# Replacements in an antibody Fv against a Bacteroidota carbohydrate-binding protein

## The starting design

The target is a carbohydrate-binding protein from Bacteroidota, possibly one domain of a longer chain. The binder is an antibody Fv, with heavy-chain residues marked H: and light-chain residues marked L:, numbered sequentially along each chain.

Target sequence: MSGVQTENCSEGGLNVGWIDAGDWMAYNSINFPASGTYRIEYRVASISGATLSSDLNSGSIQLGQVTIPATGGWQNWTTVSQTVTINAGTYNFGIYAVTGGWNINWFKIYQ

Starting binder: VH: QVQLVESGAEVKKPGSSVKVSCKASGGTFSKFIISWVRQAPGRGLEWMGRFSAYYDLTNYAQNFPGRVTITADKSTSTVYMELRSLTSDDTAVYYCARNKGYTYFDVWGQGTMVTVSS VL: AIRMTQSPSTLSASVGDRVTITCRASQTINSFLAWYQQKPGKAPKLLIYDATTLESGVPSRFSGSGSGTEFTLTISSLQPDDFATYYCQQGNSGAQYTFGQGTRLEIK

Computed backbone of the complex, before any changes:
Amino acid sequence: MSGVQTENCSEGGLNVGWIDAGDWMAYNSINFPASGTYRIEYRVASISGATLSSDLNSGSIQLGQVTIPATGGWQNWTTVSQTVTINAGTYNFGIYAVTGGWNINWFKIYQ
Amino acid sequence: QVQLVESGAEVKKPGSSVKVSCKASGGTFSKFIISWVRQAPGRGLEWMGRFSAYYDLTNYAQNFPGRVTITADKSTSTVYMELRSLTSDDTAVYYCARNKGYTYFDVWGQGTMVTVSS
Amino acid sequence: AIRMTQSPSTLSASVGDRVTITCRASQTINSFLAWYQQKPGKAPKLLIYDATTLESGVPSRFSGSGSGTEFTLTISSLQPDDFATYYCQQGNSGAQYTFGQGTRLEIK
Repeated sequence: MSGVQTENCSEGGLNVGWIDAGDWMAYNSINFPASGTYRIEYRVASISGATLSSDLNSGSIQLGQVTIPATGGWQNWTTVSQTVTINAGTYNFGIYAVTGGWNINWFKIYQ
Repeated sequence: QVQLVESGAEVKKPGSSVKVSCKASGGTFSKFIISWVRQAPGRGLEWMGRFSAYYDLTNYAQNFPGRVTITADKSTSTVYMELRSLTSDDTAVYYCARNKGYTYFDVWGQGTMVTVSS
Repeated sequence: AIRMTQSPSTLSASVGDRVTITCRASQTINSFLAWYQQKPGKAPKLLIYDATTLESGVPSRFSGSGSGTEFTLTISSLQPDDFATYYCQQGNSGAQYTFGQGTRLEIK
């Protein structure tokens, strides 16, 4: 297995139960060493389903939306993914709640 | 160049509401995030909430539960902040500010003084 | 909410001095920290974001450092235009934005 893995970054005072529409998670200084195609996986749960969006530099570069299926429970985890093209560089990586009502355990970025 | 221009100063009685406007010019409003930040005289800065034009979403600071409503008119590139149930503790300058992305504030309005007195 | 505490509250200095203002967060905010300058009767002005990055148009005598819970704003050679109040602000993921209480930089 090969891929660029990124650790979960900052903690607010409100973790799993805080993902409402318009919330975000941002991660400083994420390096993409080569221009090309990347796959990003999100380990998520949602009772009714939801939509997240990802971006670079706080929305300056939109990476697209990802649908989170209804998993029936706040800890019924599933993995959703997207494939994106990213130019080499270092960015702040962002995960934005287009809708609320979901939890995230981790994300991983693969080349 | 992005500019934010706020409505004029207001004098209000306790128990009433105030609605401040913030008109944006320059840039692409549909990509803006606009926050409201207030400052009581001689005091620090306090975030009140934000509106994201891109997602059409609004989020509020936890320290104003149920008292703040932020709305927008995209056709006029204007964001509004309404603060209800005013007390003298709400006397402050109210700023609108564009978020730099969604974390910081890089463009500020001139501020709107709201005075609450009986 | 993440409390931001600045020190000192007031700082007296002369033109040409090197000054340092610190900001402490009650929990880690990684590098999601900004510094603002505010003059009387004016809106705040963004100086530094992401702890160390200078906003466009800000003089290079301003610099920022730190990560986690402890952050520093440095002015390497104080100029007359730098007498103002300075605020730090955290924008950590999932947190409410909060500001430090401010540091007033006065002429000696």

Structures and binding effects alike are model predictions here, and experiments might show something different.

In the modelled complex, CDR-H2 supplies much of the contact. H:R50 hydrogen-bonds to the backbone of target G22 and packs on target W24. H:Y55 sits against S53, Y96 and V98, with hydrogen bonds to S53 and Q62. H:Y54 also rests on Q62, H:L57 covers A21 and Y96, and H:N59 bonds to the backbone of A21. From CDR-H3, H:Y102 packs on W24, D55, S58 and Y96 and hydrogen-bonds to D55. The light chain lies along target residues 24 to 28, with L:F32 on A26 and N28 and L:Y97 on W24, while L:D50 reaches target N92.

Each candidate below is compared with the baseline, the best design so far.

## L:N92G

In terms of binding the target, L:N92G presumably makes the binder superior to the baseline. The position lies in CDR-L3, where the asparagine grazes target G12 and the glycine comes only marginally near W24. H:Y54 also loses its packing on Q62. These contacts do not account for the gain; removing a polar side chain that does little may simply let the loop settle better. L:N92G is carried forward.

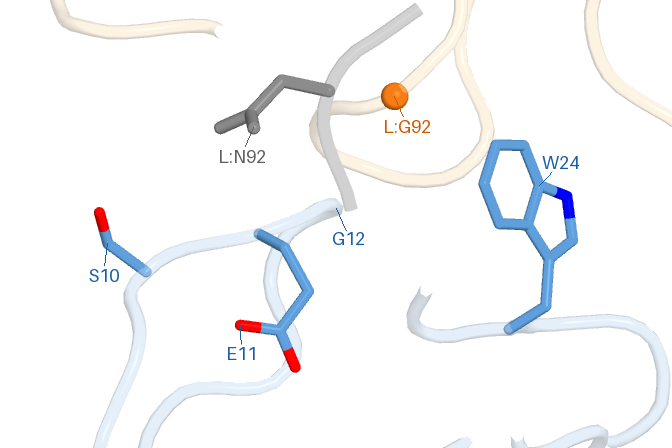
Close-up of L:N92G near target E11, G12 and W24, with the old side chain gray, the new one orange and the target blue. Here and below, any dashes link polar atoms that lie close in one sampled model; some don't hold up in repeat predictions, and the text doesn't count them.

## H:K100R and H:Y102R

Carrying H:K100R and H:Y102R, the binder is predicted to attach to the target less firmly. Both positions are in CDR-H3. Residue 100 makes only slight contact with S58, as lysine or as arginine. At 102, arginine keeps the packing on W24, S58 and Y96 and forms a salt bridge with D55, yet the aromatic ring is gone. The likely reading is that the new charge pairing does not repay the loss of the ring, though the two replacements are not separated. The baseline stays.

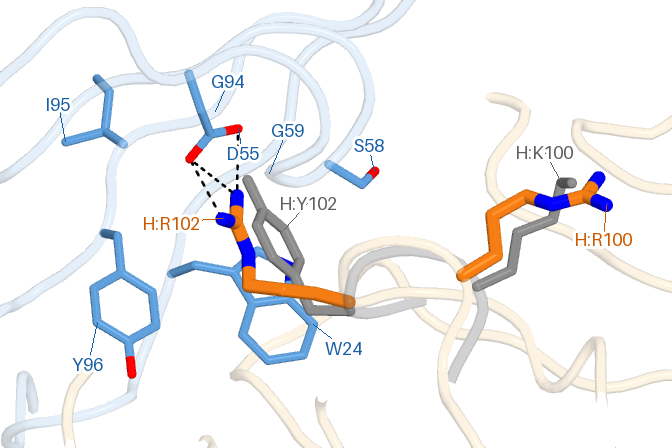
Close-up of H:Y102R and H:K100R, with target W24, D55, S58 and Y96 among the residues drawn.

## H:R50K and H:Y102R

Introducing H:R50K and H:Y102R is predicted to lower binding to the target by a large margin. In the baseline, H:R50 of CDR-H2 bonds to the backbone of G22, and H:Y102 packs around W24 and Y96 while bonding to D55. For this candidate the model cannot place the binder reliably, so no new contacts can be read. Lysine keeps the positive charge but has fewer hydrogen-bonding groups than arginine, which may contribute; the shares of the two replacements remain unknown. The baseline is kept.

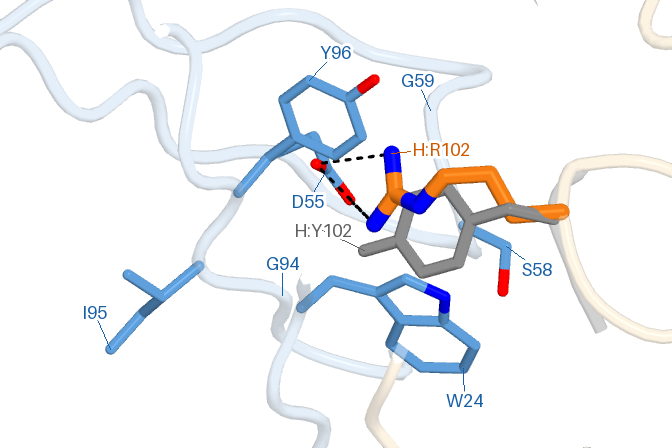
Close-up of H:Y102R, with target W24, D55, S58 and Y96 among the residues drawn.

## H:K31L and H:N99G

Predicted affinity for the target after H:K31L and H:N99G: improved. H:K31 is in CDR-H1 and H:N99 in CDR-H3, and neither holds a lasting contact with the target before or after replacement. The only listed change is a loss, that of H:T103 packing on W24. The contacts therefore do not explain the gain, and an effect within the binder itself is no more than a possibility. Both replacements join the baseline.

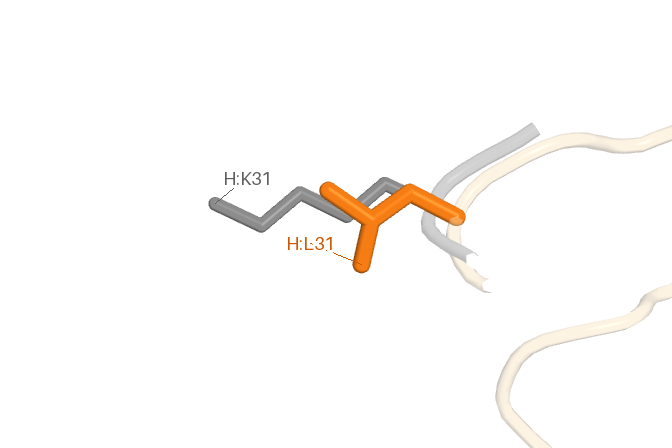
Close-up of H:K31L, where no target residue is close enough to be drawn.

## H:Y102W and L:F32V

With H:Y102W and L:F32V, the modelled association of this binder with the target seems to deteriorate severely. H:Y102 packs on W24, D55, S58 and Y96, and bonds to D55. L:F32, in CDR-L1, lies against A26, Y27, N28 and N92 of the target. No dependable arrangement emerges for the pair. Tryptophan is aromatic but larger than tyrosine and lacks its hydroxyl, and valine has no ring, so either could be at fault. Neither is carried forward.

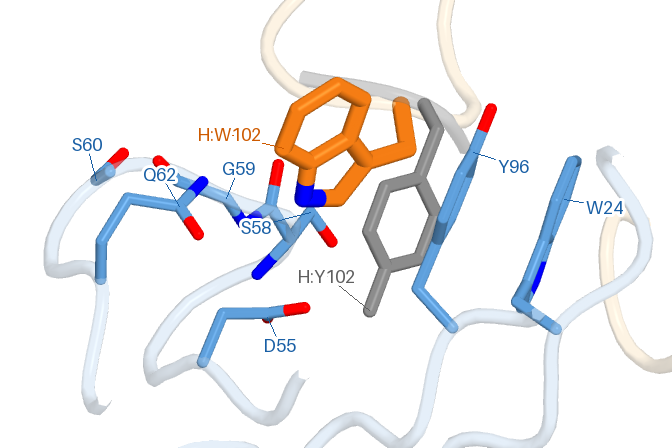
Close-up of H:Y102W laid onto the earlier design's pose, with target W24, D55, S58 and Y96 among the residues drawn.

## H:S52G and L:S93D

Taken together, H:S52G and L:S93D may well bind the target far less tightly than the baseline, by prediction. H:S52, in CDR-H2, has only a passing contact with Y96, while L:S93, in CDR-L3, packs on M25. The model gives no trustworthy placement for the candidate. Such modest starting contacts do not explain so large a drop, and nothing here shows which replacement matters more. The baseline is unchanged.

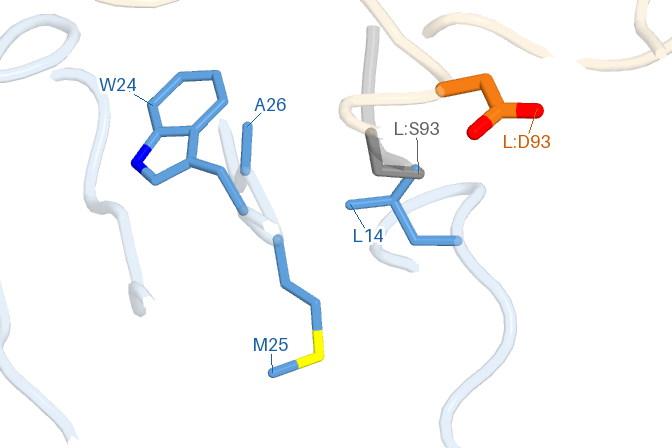
Close-up of L:S93D near target L14, W24, M25 and A26.

## L:F32N and L:Y97R

In terms of binding the target, L:F32N and L:Y97R presumably make the binder far superior to the baseline. L:F32 gives up A26, Y27, N28 and N92 of the target, and the new asparagine packs on W24 instead. At 97, in CDR-L3, tyrosine's packing on W24 shrinks to a light touch from arginine.

The binder also shifts on the target. H:R50 exchanges its G22 and W24 contacts for a hydrogen bond to Y96, and H:Y55 loses its bond to S53. H:Y54 gains a side-chain bond to the backbone of G64 and a backbone bond to Q65. The improvement probably owes more to this resettling than to direct contacts at the two replaced positions. Both replacements enter the baseline.

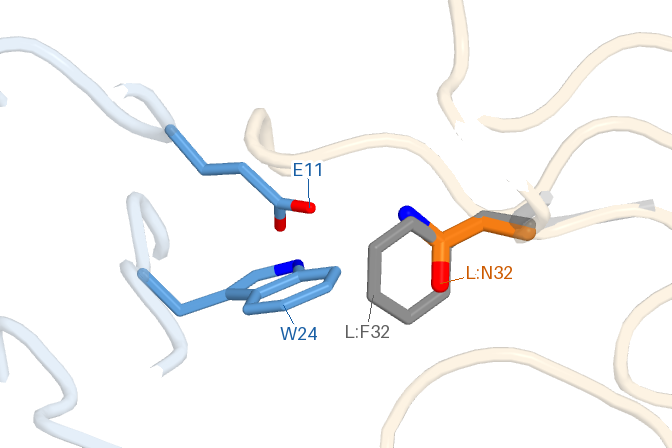
Close-up of L:F32N near target E11 and W24, with the old binder laid onto the new pose.

## H:Y55E and H:L57I

Carrying H:Y55E and H:L57I, the binder is expected to attach to the target much less firmly. In CDR-H2, H:Y55 packs on S53, Q62, Y96 and V98 and bonds to Q62, while H:L57 covers A21 and Y96. The model finds no convincing pose for the candidate. Glutamate removes the ring and adds a negative charge, whereas isoleucine stays similar in size and greasiness to leucine, so H:Y55E is the likelier culprit, though this is not isolated. The baseline stands.

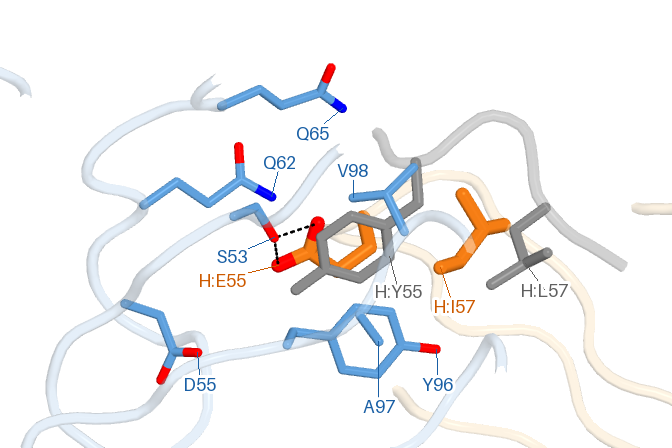
Close-up of H:Y55E and H:L57I, with target S53, Q62, Y96 and V98 among the residues drawn.

## H:G101Q

Introducing H:G101Q is predicted to lower binding to the target drastically. This CDR-H3 glycine lies close to S58, G59 and S60, touching each only slightly. With glutamine there, the computed complex loses any reliable arrangement. As the sole replacement, it carries the whole effect. The probable reason is size: a long side chain is added where the backbone already runs close to the target. The baseline keeps its glycine.

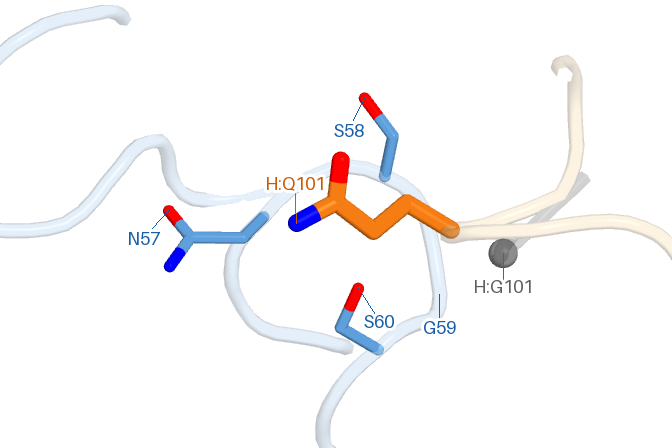
Close-up of H:G101Q laid onto the earlier design's pose, near target N57, S58, G59 and S60.

## H:N59S and L:A95Y

Predicted affinity for the target after H:N59S and L:A95Y: greatly reduced. In CDR-H2, H:N59 bonds to the backbone of A21; the shorter serine only grazes A21 and G22. In CDR-L3, L:A95 packs on G22, and tyrosine extends this to D23 with an added backbone bond. Elsewhere, H:Y54 loses its bonds to G64 and Q65, and H:R50 turns from Y96 back to the backbone of G22. The new light-chain contacts apparently fail to offset the heavy-chain losses. Neither replacement is kept.

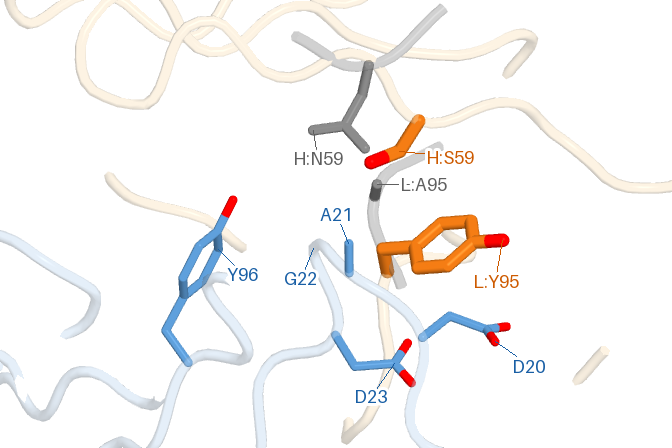
Close-up of L:A95Y and H:N59S, with target A21, G22, D23 and Y96 among the residues drawn.

## L:N32F and L:S93D

With L:N32F and L:S93D, the association of this binder with the target seems to hold, according to the model. Phenylalanine packs on W24 just as the asparagine does. L:S93 loses its backbone bond and packing with W24, and the aspartate lies only loosely near S2. L:G94 gains a backbone bond to W24 while L:G92 gives one up, and H:Y55 no longer packs on Q62. Gains and losses seem roughly to cancel. The baseline is retained.

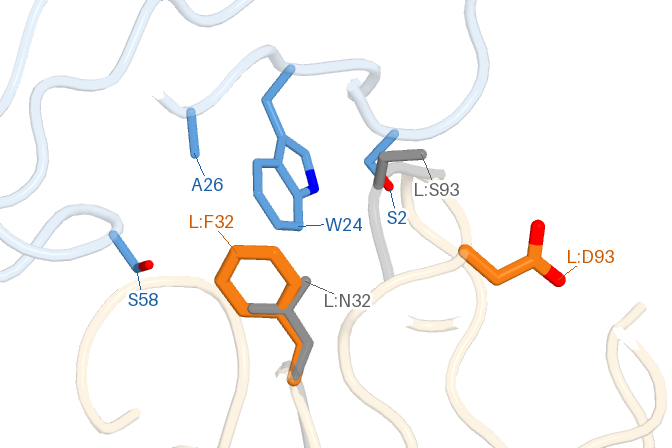
Close-up of L:S93D and L:N32F near target S2, W24, A26 and S58, with the old binder laid onto the new pose.

## H:Y55N

Taken alone, the H:Y55N variant may well bind the target far less tightly than the baseline, by prediction. Tyrosine here packs on S53, Q62, Y96 and V98 and bonds to Q62. With asparagine the model no longer settles on a placement. Asparagine can still form hydrogen bonds, but it is smaller and has no ring to cover this patch, which probably explains the loss. Tyrosine remains in the baseline.

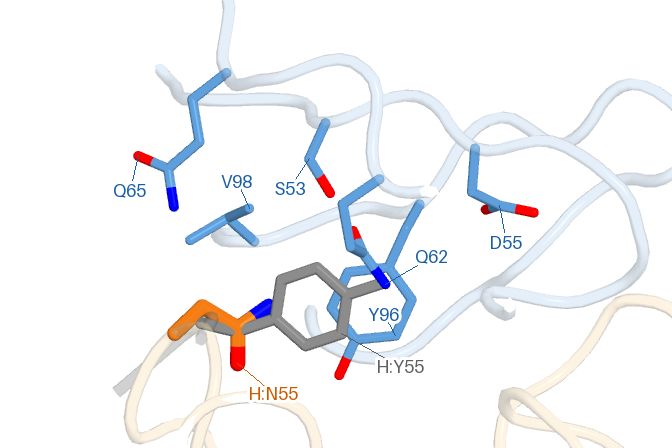
Close-up of H:Y55N, with target S53, Q62, Y96 and V98 among the residues drawn.

## H:L57Y and H:Y102T

In terms of binding the target, H:L57Y and H:Y102T presumably make the binder far inferior to the baseline. H:L57 packs on A21 and Y96. H:Y102 packs on W24, D55, S58, G59 and Y96, with bonds to D55 and, through its backbone, to S58. No credible pose is recovered. Threonine is too small to replace the tyrosine's broad packing, and tyrosine may be too bulky at 57, but the effects cannot be divided. Both originals stay.

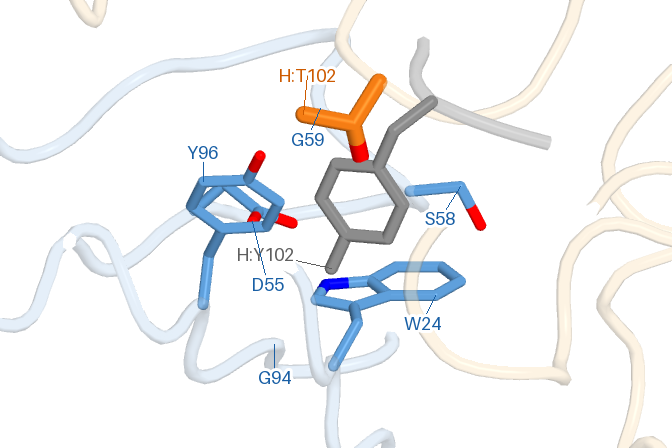
Close-up of H:Y102T, with target W24, D55, S58, G59 and Y96 among the residues drawn.

## H:Y54S

Carrying H:Y54S, the binder is predicted to attach to the target far less firmly. H:Y54 packs on Q62 and Q65 and bonds to G64 and Q65; serine keeps no lasting contact. H:R50 leaves Y96 for the backbone of G22, and H:Y55 loses its packing on S53 and its bond to Q62. New light-chain bonds to target N28, from L:S31 and L:N32, do not compensate. Serine is probably too small to hold this edge. The baseline keeps tyrosine.

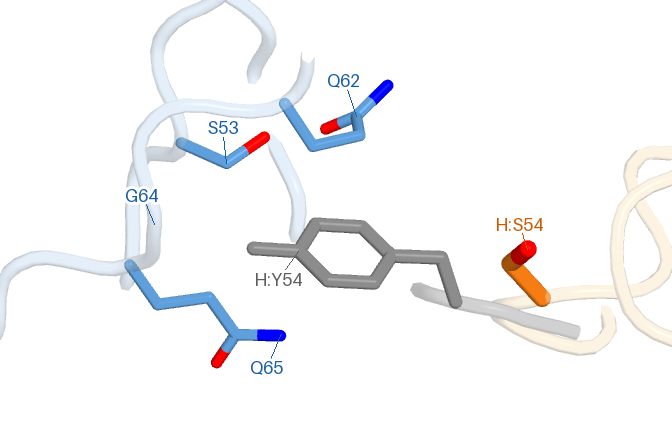
Close-up of H:Y54S near target S53, Q62, G64 and Q65.

## H:Y55G and L:G92T

Introducing H:Y55G and L:G92T is predicted to lower binding to the target heavily. Glycine at H:55 removes the entire side chain that meets S53, Q62, Y96 and V98. L:G92 contributes a backbone bond to W24, and threonine adds bulk there. The binder's placement becomes uncertain. Loss of the tyrosine ring is a sufficient explanation, though any cost of the threonine stays hidden. Neither is adopted.

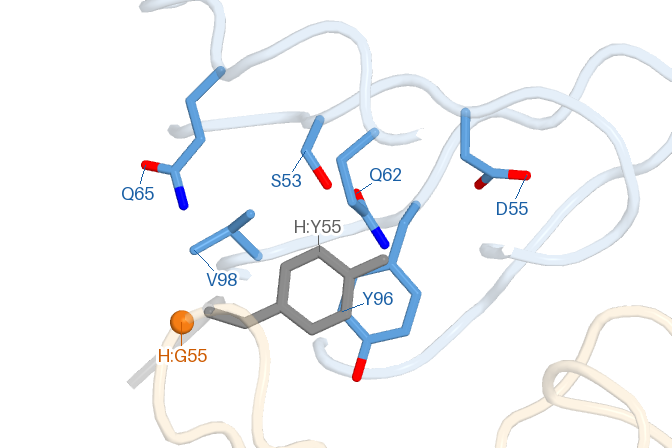
Close-up of H:Y55G, with target S53, Q62, Y96 and V98 among the residues drawn.

## H:G101P and H:Y102W

Predicted affinity for the target after H:G101P and H:Y102W: sharply reduced. H:G101 lies lightly against S58, G59 and S60, beside the broad contacts of H:Y102 with W24, D55 and Y96. The candidate has no dependable pose. Proline is bulkier and more rigid than glycine, and tryptophan is larger than tyrosine, so a poor fit is likely, without showing which replacement costs more. The baseline is unchanged.

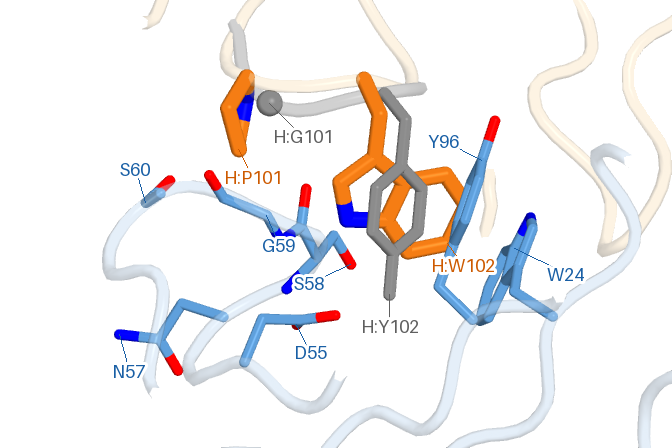
Close-up of H:G101P and H:Y102W laid onto the earlier design's pose, with target W24, D55, S58, G59 and Y96 among the residues drawn.

## The final design

The best design is the baseline reached with L:F32N and L:Y97R, which also carries L:N92G, H:K31L and H:N99G. It is predicted to bind far better than the starting design.

Final binder: VH: QVQLVESGAEVKKPGSSVKVSCKASGGTFSLFIISWVRQAPGRGLEWMGRFSAYYDLTNYAQNFPGRVTITADKSTSTVYMELRSLTSDDTAVYYCARGKGYTYFDVWGQGTMVTVSS VL: AIRMTQSPSTLSASVGDRVTITCRASQTINSNLAWYQQKPGKAPKLLIYDATTLESGVPSRFSGSGSGTEFTLTISSLQPDDFATYYCQQGGSGAQRTFGQGTRLEIK

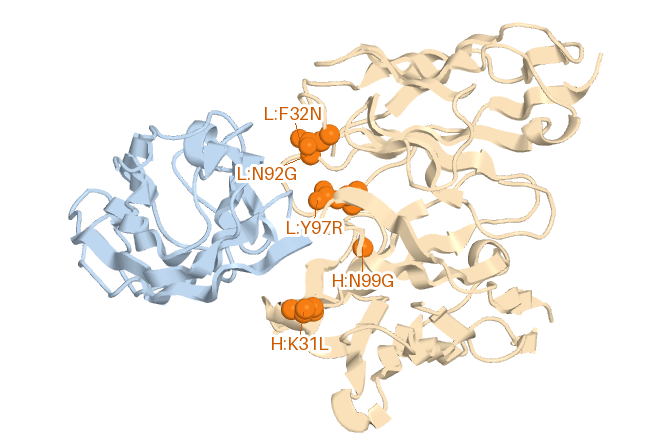
The whole final complex, with the target pale blue, the binder pale orange and the side chains that differ from the start as orange spheres.

## What this target wants from a binder

The predictions favor a heavy chain that brings aromatic side chains to the strand surface around W24, Q62 and Y96. H:Y55 is the clearest case: asparagine alone fails badly, as do glutamate and glycine in pairs. H:Y54 is also needed, since serine alone loses the Q62 to Q65 edge. H:Y102 should probably stay tyrosine; arginine, tryptophan and threonine all do worse, though always alongside another replacement, and even a salt bridge to D55 does not rescue arginine.

Beside it, H:101 calls for glycine, because glutamine alone is very costly. Leucine at H:57, asparagine at H:59 and arginine at H:50 are best left in place, with less certainty, as each was changed only in a pair.

The light chain appears more tolerant. Glycine suits L:92, close to W24. L:32 accepts asparagine, and phenylalanine is no worse there in the final pose when paired with L:S93D. Arginine at L:97 is supported only together with L:F32N. What to avoid above all is shrinking or charging the CDR-H2 tyrosines, or adding bulk at H:G101.